# Mutations in a minibinder designed against an ArpU family transcriptional regulator

Target, an ArpU family transcriptional regulator: MSAQVQEQLSFLQPVNETEVRKAVVKELKEYKTLRVALQNRQELREKGIGQLFPRLQPTETINELKANQIDRALQYSLDEIERRIVEEKYLSTSRVKDINVYLDLGLTKDQYYTKKKDAIRQIATALGMI

Starting minibinder: NRLAGRRGEARYSRRELRRVYRRVKRAVRVAQAVQAGRRSERELERAAARALRRLRRLSAVDRERVDAFGDEEDDEDVDGYLFMQMLRAAAQ

The predicted pose of the binder on its target:
């Protein structure tokens, strides 16, 4: 590989971000449902009610731990813009395109992708993936 | 140079720009595969050089049109940051 071509392509040198992004996004998608389940369970505890619907399988402690850790990563590891990006892109009820998110937030495309990359890295760090 | 000036201002057809878009996506996917250990850096050099060559022939307006294919498709398997950086490298 020539030195001139390698320097021109330095921005393309991988820094393991693809696998980190895939792992974080997968956990965020599972988290959407886990958070709803935890919120519902907390409501029942606050109301003194045991359960409203039949329990068809045991509640898993691991899922509760995952949801709580992701909650803390979203609350404490991200700045406000980073958190809004993750919430709008990955935690909304329907698939949202990147362009719709950054236009909604008033960001340029450059600001958006830079912040999204940083947000994913911060979540991965908080969860011990990197 | 009048021909160079017209080619610098020429607008490529939507079909031609879609082909450039696909070549840029391919280069980004090769970069992602290199990171995963499934492809060599030599493969990345070749794919990126092909994509950059095609992008550098375009005017700034036509490069924006290539970028718009990415916005419309919003392919989750393609790293949008790397795609944006490829377009920037072509613009210098």
């Amino acid at each position: 590989m020539s030195a001139q071509v390698q320097e021109q392509l330095s921005f393309l040198q991988p820094v393991n971000e693809t696998e980190v992004r895939k792992a974080v996004v997968k956990e965020l998608k599972e988290y959407k449902t886990l958070r709803v389940a935890l919120q519902n369970r907390q409501e029942l505890r606050e109301k003194g009610i045991g359960q409203l619907f039949p329990r068809l399988q045991p509640t898993e402690t691991i899922n509760e731990l995952k949801a709580n850790q992701i909650d803390r990563a979203l609350q404490y590891s991200l700045d406000e813009i980073e958190r809004r990006i993750v919430e709008e892109k990955y935690l909304s009820t329907s698939r949202v395109k990147d362009i719709n998110v950054y236009l909604d937030l008033g960001l340029t495309k450059d600001q958006y992708y830079t912040k999204k990359k940083d947000a994913i890295r911060q979540i991965a760090t908080a969860l011990g993936m990197i | 140079n009048r021909l160079a000036g017209r080619r610098g201002e020429a607008r490529y057809s939507r079909r031609e720009l879609r082909r450039v878009y696909r070549r840029v996506k391919r280069a980004v996917r090769v970069a992602q595969a290199v990171q995963a250990g499934r492809r060599s850096e030599r493969e990345l050099e070749r794919a990126a050089a092909r994509a950059l060559r095609r992008l550098r022939r375009l005017s700034a307006v036509d490069r924006e049109r290539v970028d718009a294919f990415g916005d419309e498709e919003d392919d989750e398997d393609v790293d949008g940051y790397l795609f944006m950086q490829m377009l920037r490298a072509a613009a210098q």

All structures and effects on binding described here were predicted by computation, and none was measured in the laboratory.

1. The binder mutations Q35A and A89V were together predicted to be neutral. In helix 2, alanine gave up the glutamine's hydrogen bonds to target T18 but still touched P14. In helix 5, valine lay against target F11, as alanine had. The bonds to T18 therefore seemed dispensable, and the starting sequence was retained.

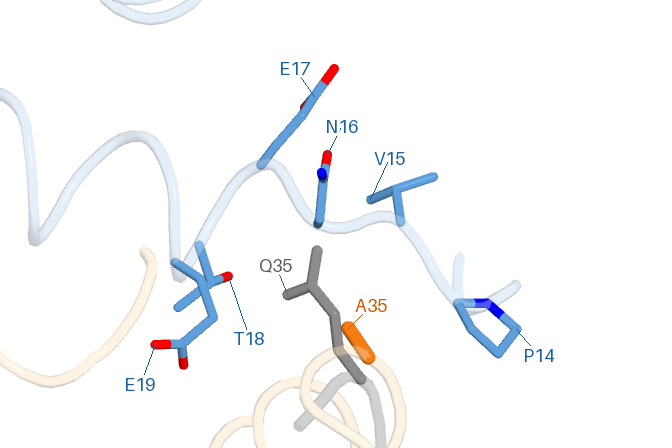
Q35A near target P14 and T18, with the old side chain in gray, the new one in orange and target residues in blue. These views use one predicted model apiece and draw its polar contacts as dashes; some don't hold up in repeat predictions, and the text doesn't count them.

2. With E45L, L52Y and M84Q, predicted affinity increased, and this mutant became the best design so far. In helix 3, leucine replaced a charged side chain beside target V5 and also met Q6. Tyrosine, where leucine had only grazed target L9, covered V5, Q8 and L9 and hydrogen-bonded to the Q8 backbone. Binder Q84, in helix 5, kept the methionine's contacts with target K109 and Y113. Fuller coverage of the target's N-terminal helix was a plausible cause, although no mutation was tested alone.

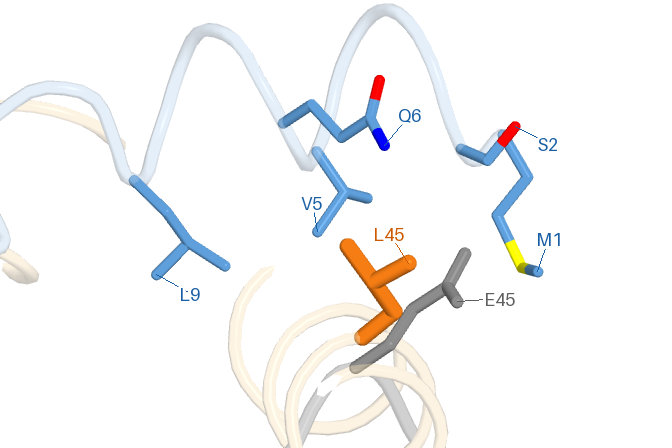
E45L beside target M1, V5 and Q6.

3. The M86F and A89E mutant scored above the best design so far and took its place. In helix 5, methionine had touched target F11, whereas phenylalanine reached both L9 and F11. Glutamate lay against F11, while the alanine had contacted Q8. The aromatic ring may have filled this hydrophobic patch better, though binder E41 also gained hydrogen bonds to target S2.

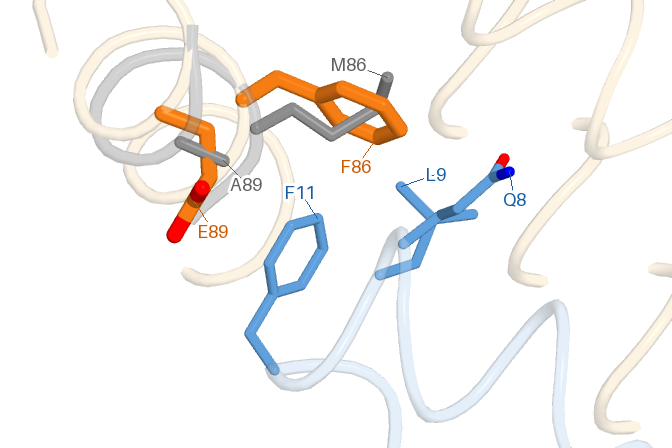
M86F and A89E among target Q8, L9 and F11.

4. Predicted affinity fell sharply with L45T and F86W. The smaller, more polar threonine kept target V5 but exchanged Q4 and Q8 for M1. Tryptophan left target L9 and F11 and hydrogen-bonded to Q8 instead. Its larger ring may not have fitted the site that phenylalanine occupied, and both mutations were discarded.

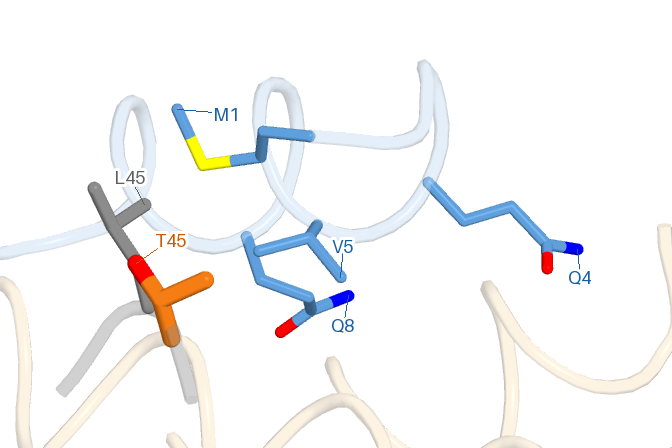
L45T near target M1, Q4, V5 and Q8.

5. E41D, E72M and L82P were jointly predicted to be strongly deleterious. Binder E41 had hydrogen-bonded to target S2, E72 had made a backbone hydrogen bond to target K97, and L82 had rested on target F11 and L12. The mutant could not be placed reliably, so its contacts were unknown. Proline, which lacks a backbone amide hydrogen, may have disrupted helix 5.

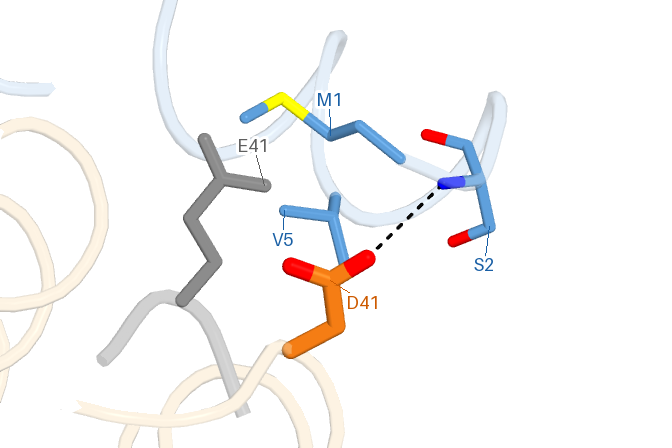
E41D with target M1, S2 and V5.

6. The mutant carrying Y52L and D79N scored below the best design so far. Position 52 moved from target L9 to F11, and binder A31 and Q35 lost their hold on target L12. In the loop before helix 5, the neutral asparagine gave up a salt bridge to target R21, although it also removed a like-charge pairing with E17. Either mutation could have been responsible.

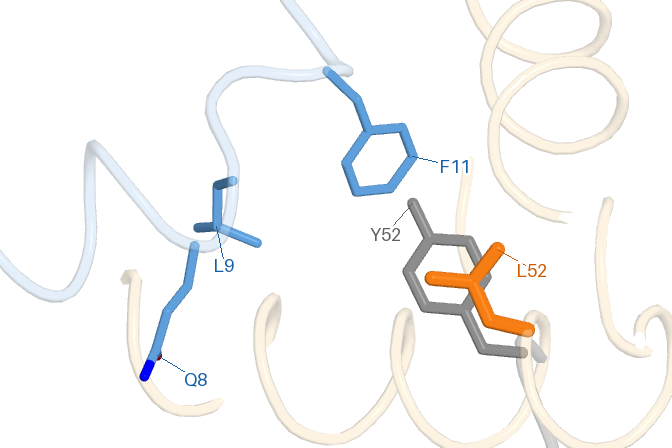
Y52L near target Q8, L9 and F11.

7. Predicted affinity decreased with D77S and Q84E. The loop aspartate had only brushed target R21 and K22, and serine made no lasting contact. Binder E84 stayed against target K109 and Y113 and added a salt bridge to K109. The contacts did not explain the decline, but an extra salt bridge evidently did not guarantee an improvement.

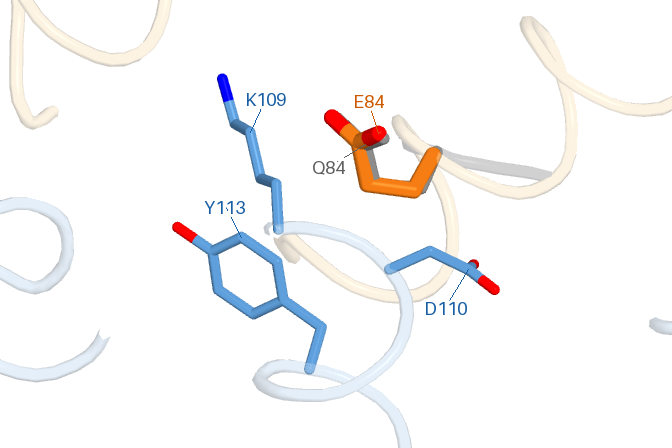
Q84E beside target K109, D110 and Y113.

8. D67S and G70M, both in helix 4, were together predicted to be beneficial and were carried forward in a new best design so far. Serine replaced the aspartate's salt bridge to target K109 with a hydrogen bond. Methionine lay against target Y113, where glycine had offered no stable contact. The added nonpolar contact, and methionine's greater preference for a helix, may have contributed. Binder E41 lost its bonds to target S2, suggesting that they were not essential.

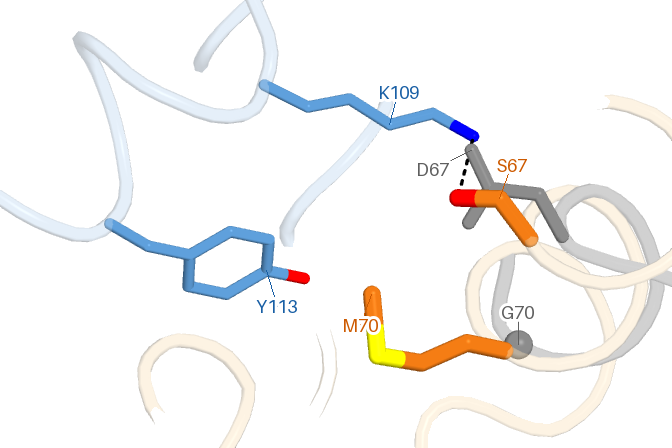
D67S and G70M facing target K109 and Y113.

9. Reverting two positions with Y52L and E89A caused a large fall in predicted affinity. Both old residues had touched target Q8 and hydrogen-bonded to its backbone. Leucine now met only L9, and alanine only F11. Binder Q35 also shifted from target L12 and Q13 to T18, so the effects appeared to spread beyond the mutated sites.

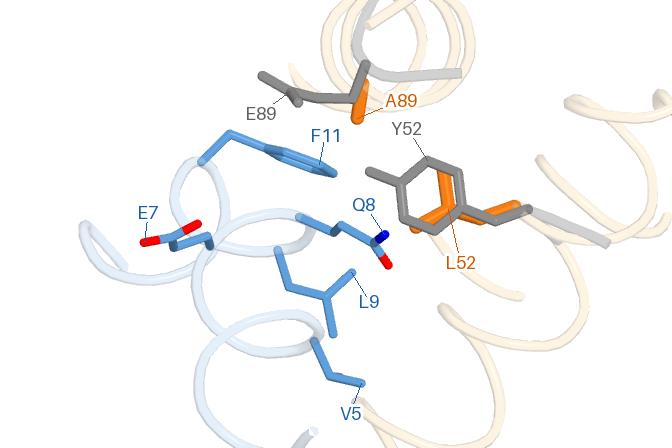
Y52L and E89A around target V5, Q8, L9 and F11.

10. The helix 2 mutant A31I with Q35L scored far below the best design so far. Isoleucine added target L9 to the alanine's contact with L12. Leucine, however, could not reproduce the glutamine's hydrogen bonds to the backbone of target Q13 and V15, and only skimmed that loop. Because Q35A had been tolerated in an earlier background, crowding by the two branched side chains was as plausible a cause as the lost bonds.

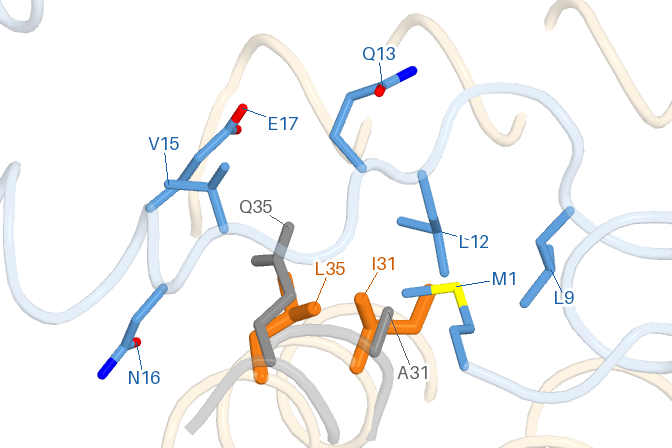
Q35L and A31I along target L9, L12, Q13 and V15.

11. With Y52H and E76Q, predicted affinity was essentially unchanged, and the best design so far was kept. Histidine lost the tyrosine's contacts with target V5 and Q8 and only grazed L9. In the binder loop, glutamine traded a salt bridge to target R95 for hydrogen bonds with R21 and D98. Neither that bridge nor the tyrosine's hydrogen bond seemed indispensable, although regained bonds between binder E41 and target S2 may have compensated.

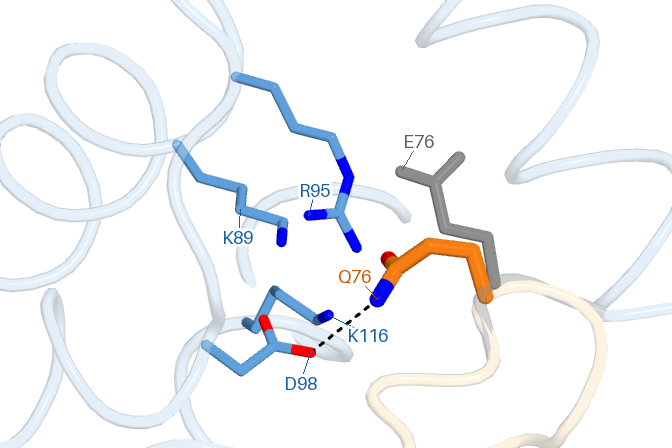
E76Q near target K89, R95, D98 and K116.

12. L45R and Y52L were predicted to be strongly deleterious as a pair. Leucine at position 45 had sat against target V5 and Q6, whereas arginine made only slight contact with V5 and L9. Position 52 left target V5 and Q8 for F11. Helix 3 thus lost much of its hold on the N-terminal helix, perhaps partly because a long, charged side chain suited the surface around V5 poorly.

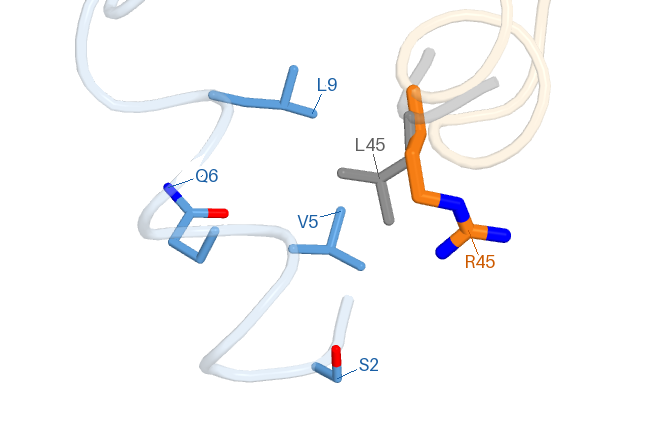
L45R beside target V5, Q6 and L9.

13. Predicted affinity decreased greatly with E41R and S67Q. The charge reversal at position 41 left a marginal contact with target Q6 unchanged. Glutamine touched target K109 without the serine's hydrogen bond, binder M70 lost target Y113, and binder L45 and Y52 lost target V5. The longer side chain at position 67 may have displaced helix 4, but its effect could not be separated from that of E41R.

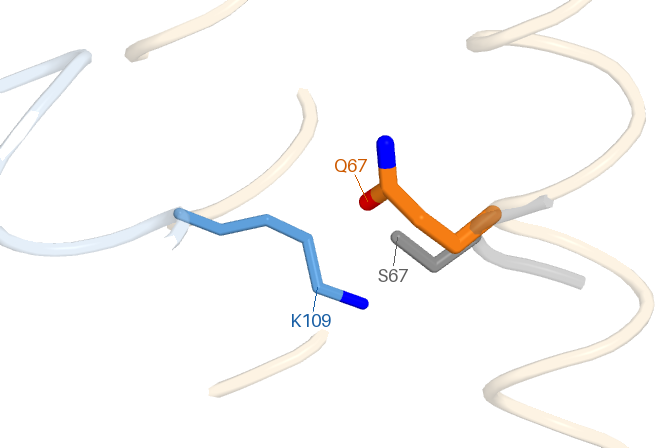
S67Q next to target K109.

14. The combination of A31M and E64L scored below the best design so far. Methionine kept the alanine's contact with target L12 and added F11. In helix 4, leucine removed a salt bridge to target K109 and found no steady partner. The lost charge pair may have outweighed the new contact, or position 31 may have had little room for a larger residue.

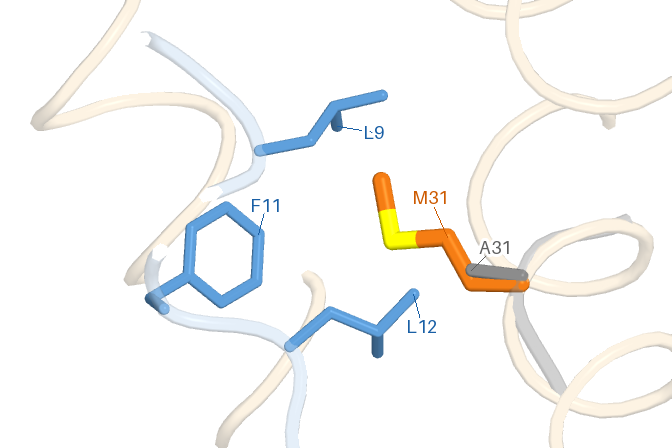
A31M among target L9, F11 and L12.

15. With A68S, F86T and E89D, predicted affinity fell steeply. Position 68 remained barely in reach of target K109. Threonine kept target F11 but lost L9, and the shorter aspartate abandoned Q8 and F11 for a hydrogen bond to S10. The binder also shifted on the target, suggesting that the larger side chains in helix 5 had helped to hold it in position.

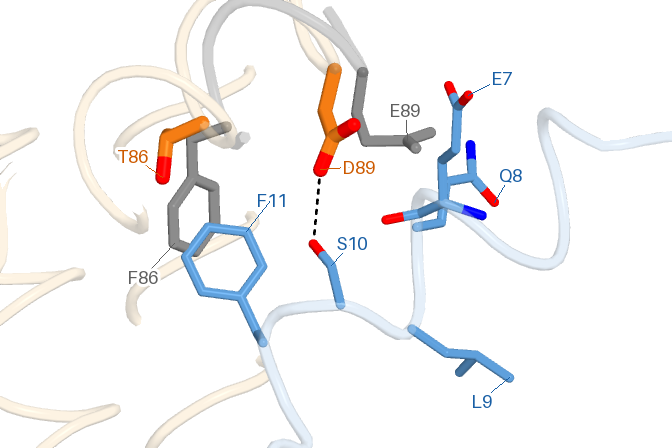
E89D and F86T near target Q8, L9, S10 and F11.

16. Y52M with E76D was predicted to be deleterious. Methionine left target V5 and Q8 for F11, and binder A31 and Q35 again lost target L12. The shorter acid at position 76 gave up the salt bridge to target R95 and made a backbone hydrogen bond to R21. Since the mutant with H52 and Q76 had lost the same bridge without penalty, the absence of an aromatic ring at position 52 was the likelier cause.

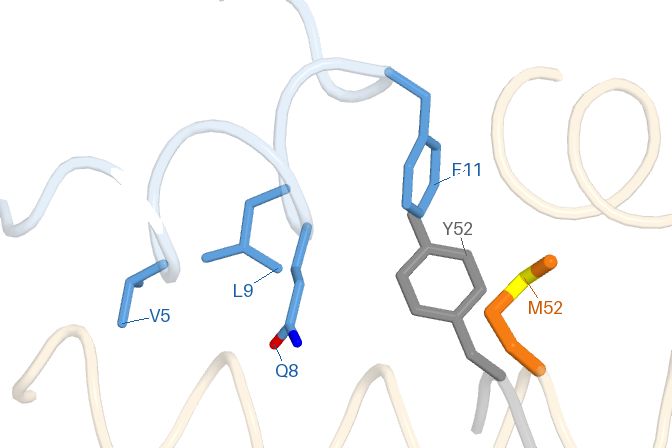
Y52M near target V5, Q8, L9 and F11.

17. The D79H and Y81I mutant scored far below the best design so far. Histidine lost the salt bridge to target R21 and scarcely reached Y113. In helix 5, tyrosine had spanned target Y113, T114 and K117, but isoleucine retained only K117. New contacts from binder E76, including a salt bridge to target K116, apparently could not replace the broad aromatic surface and the original charge pair.

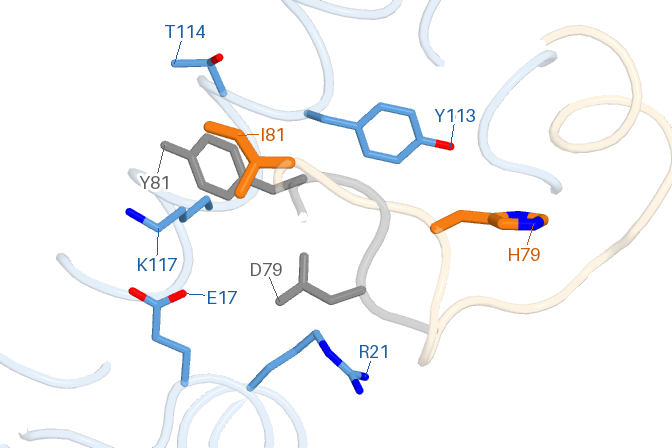
Y81I and D79H with target R21, Y113, T114 and K117.

18. Q32T, L44M and A68D produced a large decrease in predicted affinity. Threonine preserved the hydrogen bond to target T18 and lay against that residue. Methionine added target L12 to the leucine's contact with L9, and aspartate turned a faint contact with target K109 into a salt bridge. Every site looked at least as well engaged as before, so the contacts left this result unexplained.

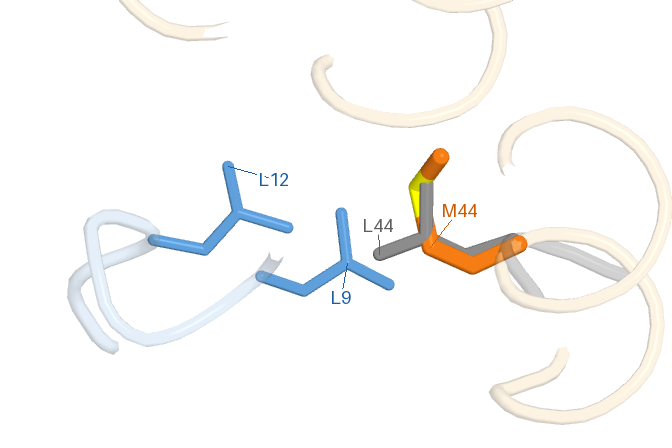
L44M against target L9 and L12.

19. Y52L, R57G and E89A were together predicted to be strongly deleterious. Positions 52 and 89 lost their hydrogen bonds to target Q8 and now hardly touched it. Neither arginine nor glycine at position 57 made lasting contact with the target. Glycine may have loosened helix 3, but the other two mutations had already caused a large predicted loss without it.

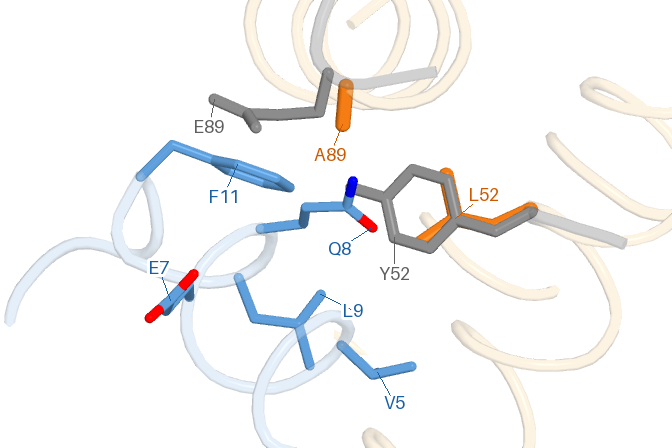
Y52L and E89A near target V5, Q8, L9 and F11.

The best design overall was mutant 8, which carried E45L, L52Y, D67S, G70M, M84Q, M86F and A89E. It scored far above the starting design, and its interface was predicted with confidence.

Its sequence was: NRLAGRRGEARYSRRELRRVYRRVKRAVRVAQAVQAGRRSERELLRAAARAYRRLRRLSAVDRERVSAFMDEEDDEDVDGYLFQQFLREAAQ

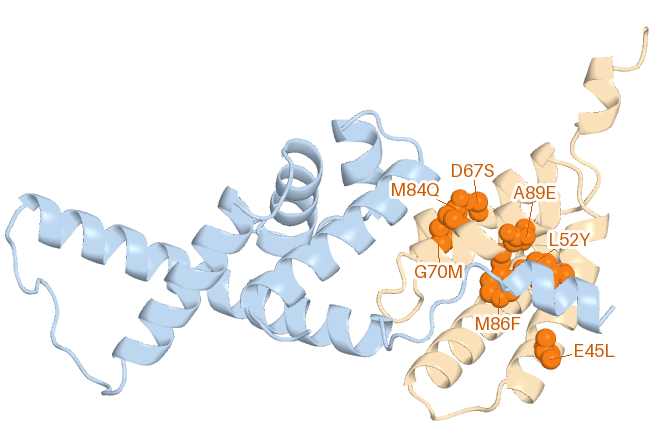
The whole final complex, with the target in pale blue, the binder in pale orange and the side chains that differ from the start as orange spheres.

Because mutations were always combined, the preferences at individual positions remained inferences. Against target V5, Q8, L9, F11 and L12, the predictions favored leucine at binder position 45, an aromatic ring at 52, phenylalanine at 86 and glutamate at 89, alongside the original A31, L44 and L82. Binder Q35 supplied hydrogen bonds to the adjoining target loop. Around target K109 and Y113, they favored serine at 67, methionine at 70, tyrosine at 81 and glutamine at 84. Binder E64, D71 and D79 provided acidic partners for target K109 and R21, as did the untested D74 for K89 and R95.

The predictions disfavored mutants with leucine or methionine at 52, threonine or arginine at 45, tryptophan or threonine at 86, larger residues at 31, or proline within helix 5. Mutants that added acids at 68 or 84 also scored lower despite new salt bridges. Overall, the predictions favored well-fitted nonpolar and aromatic side chains on both target patches, with the existing acidic partners at 64 and 79 left in place.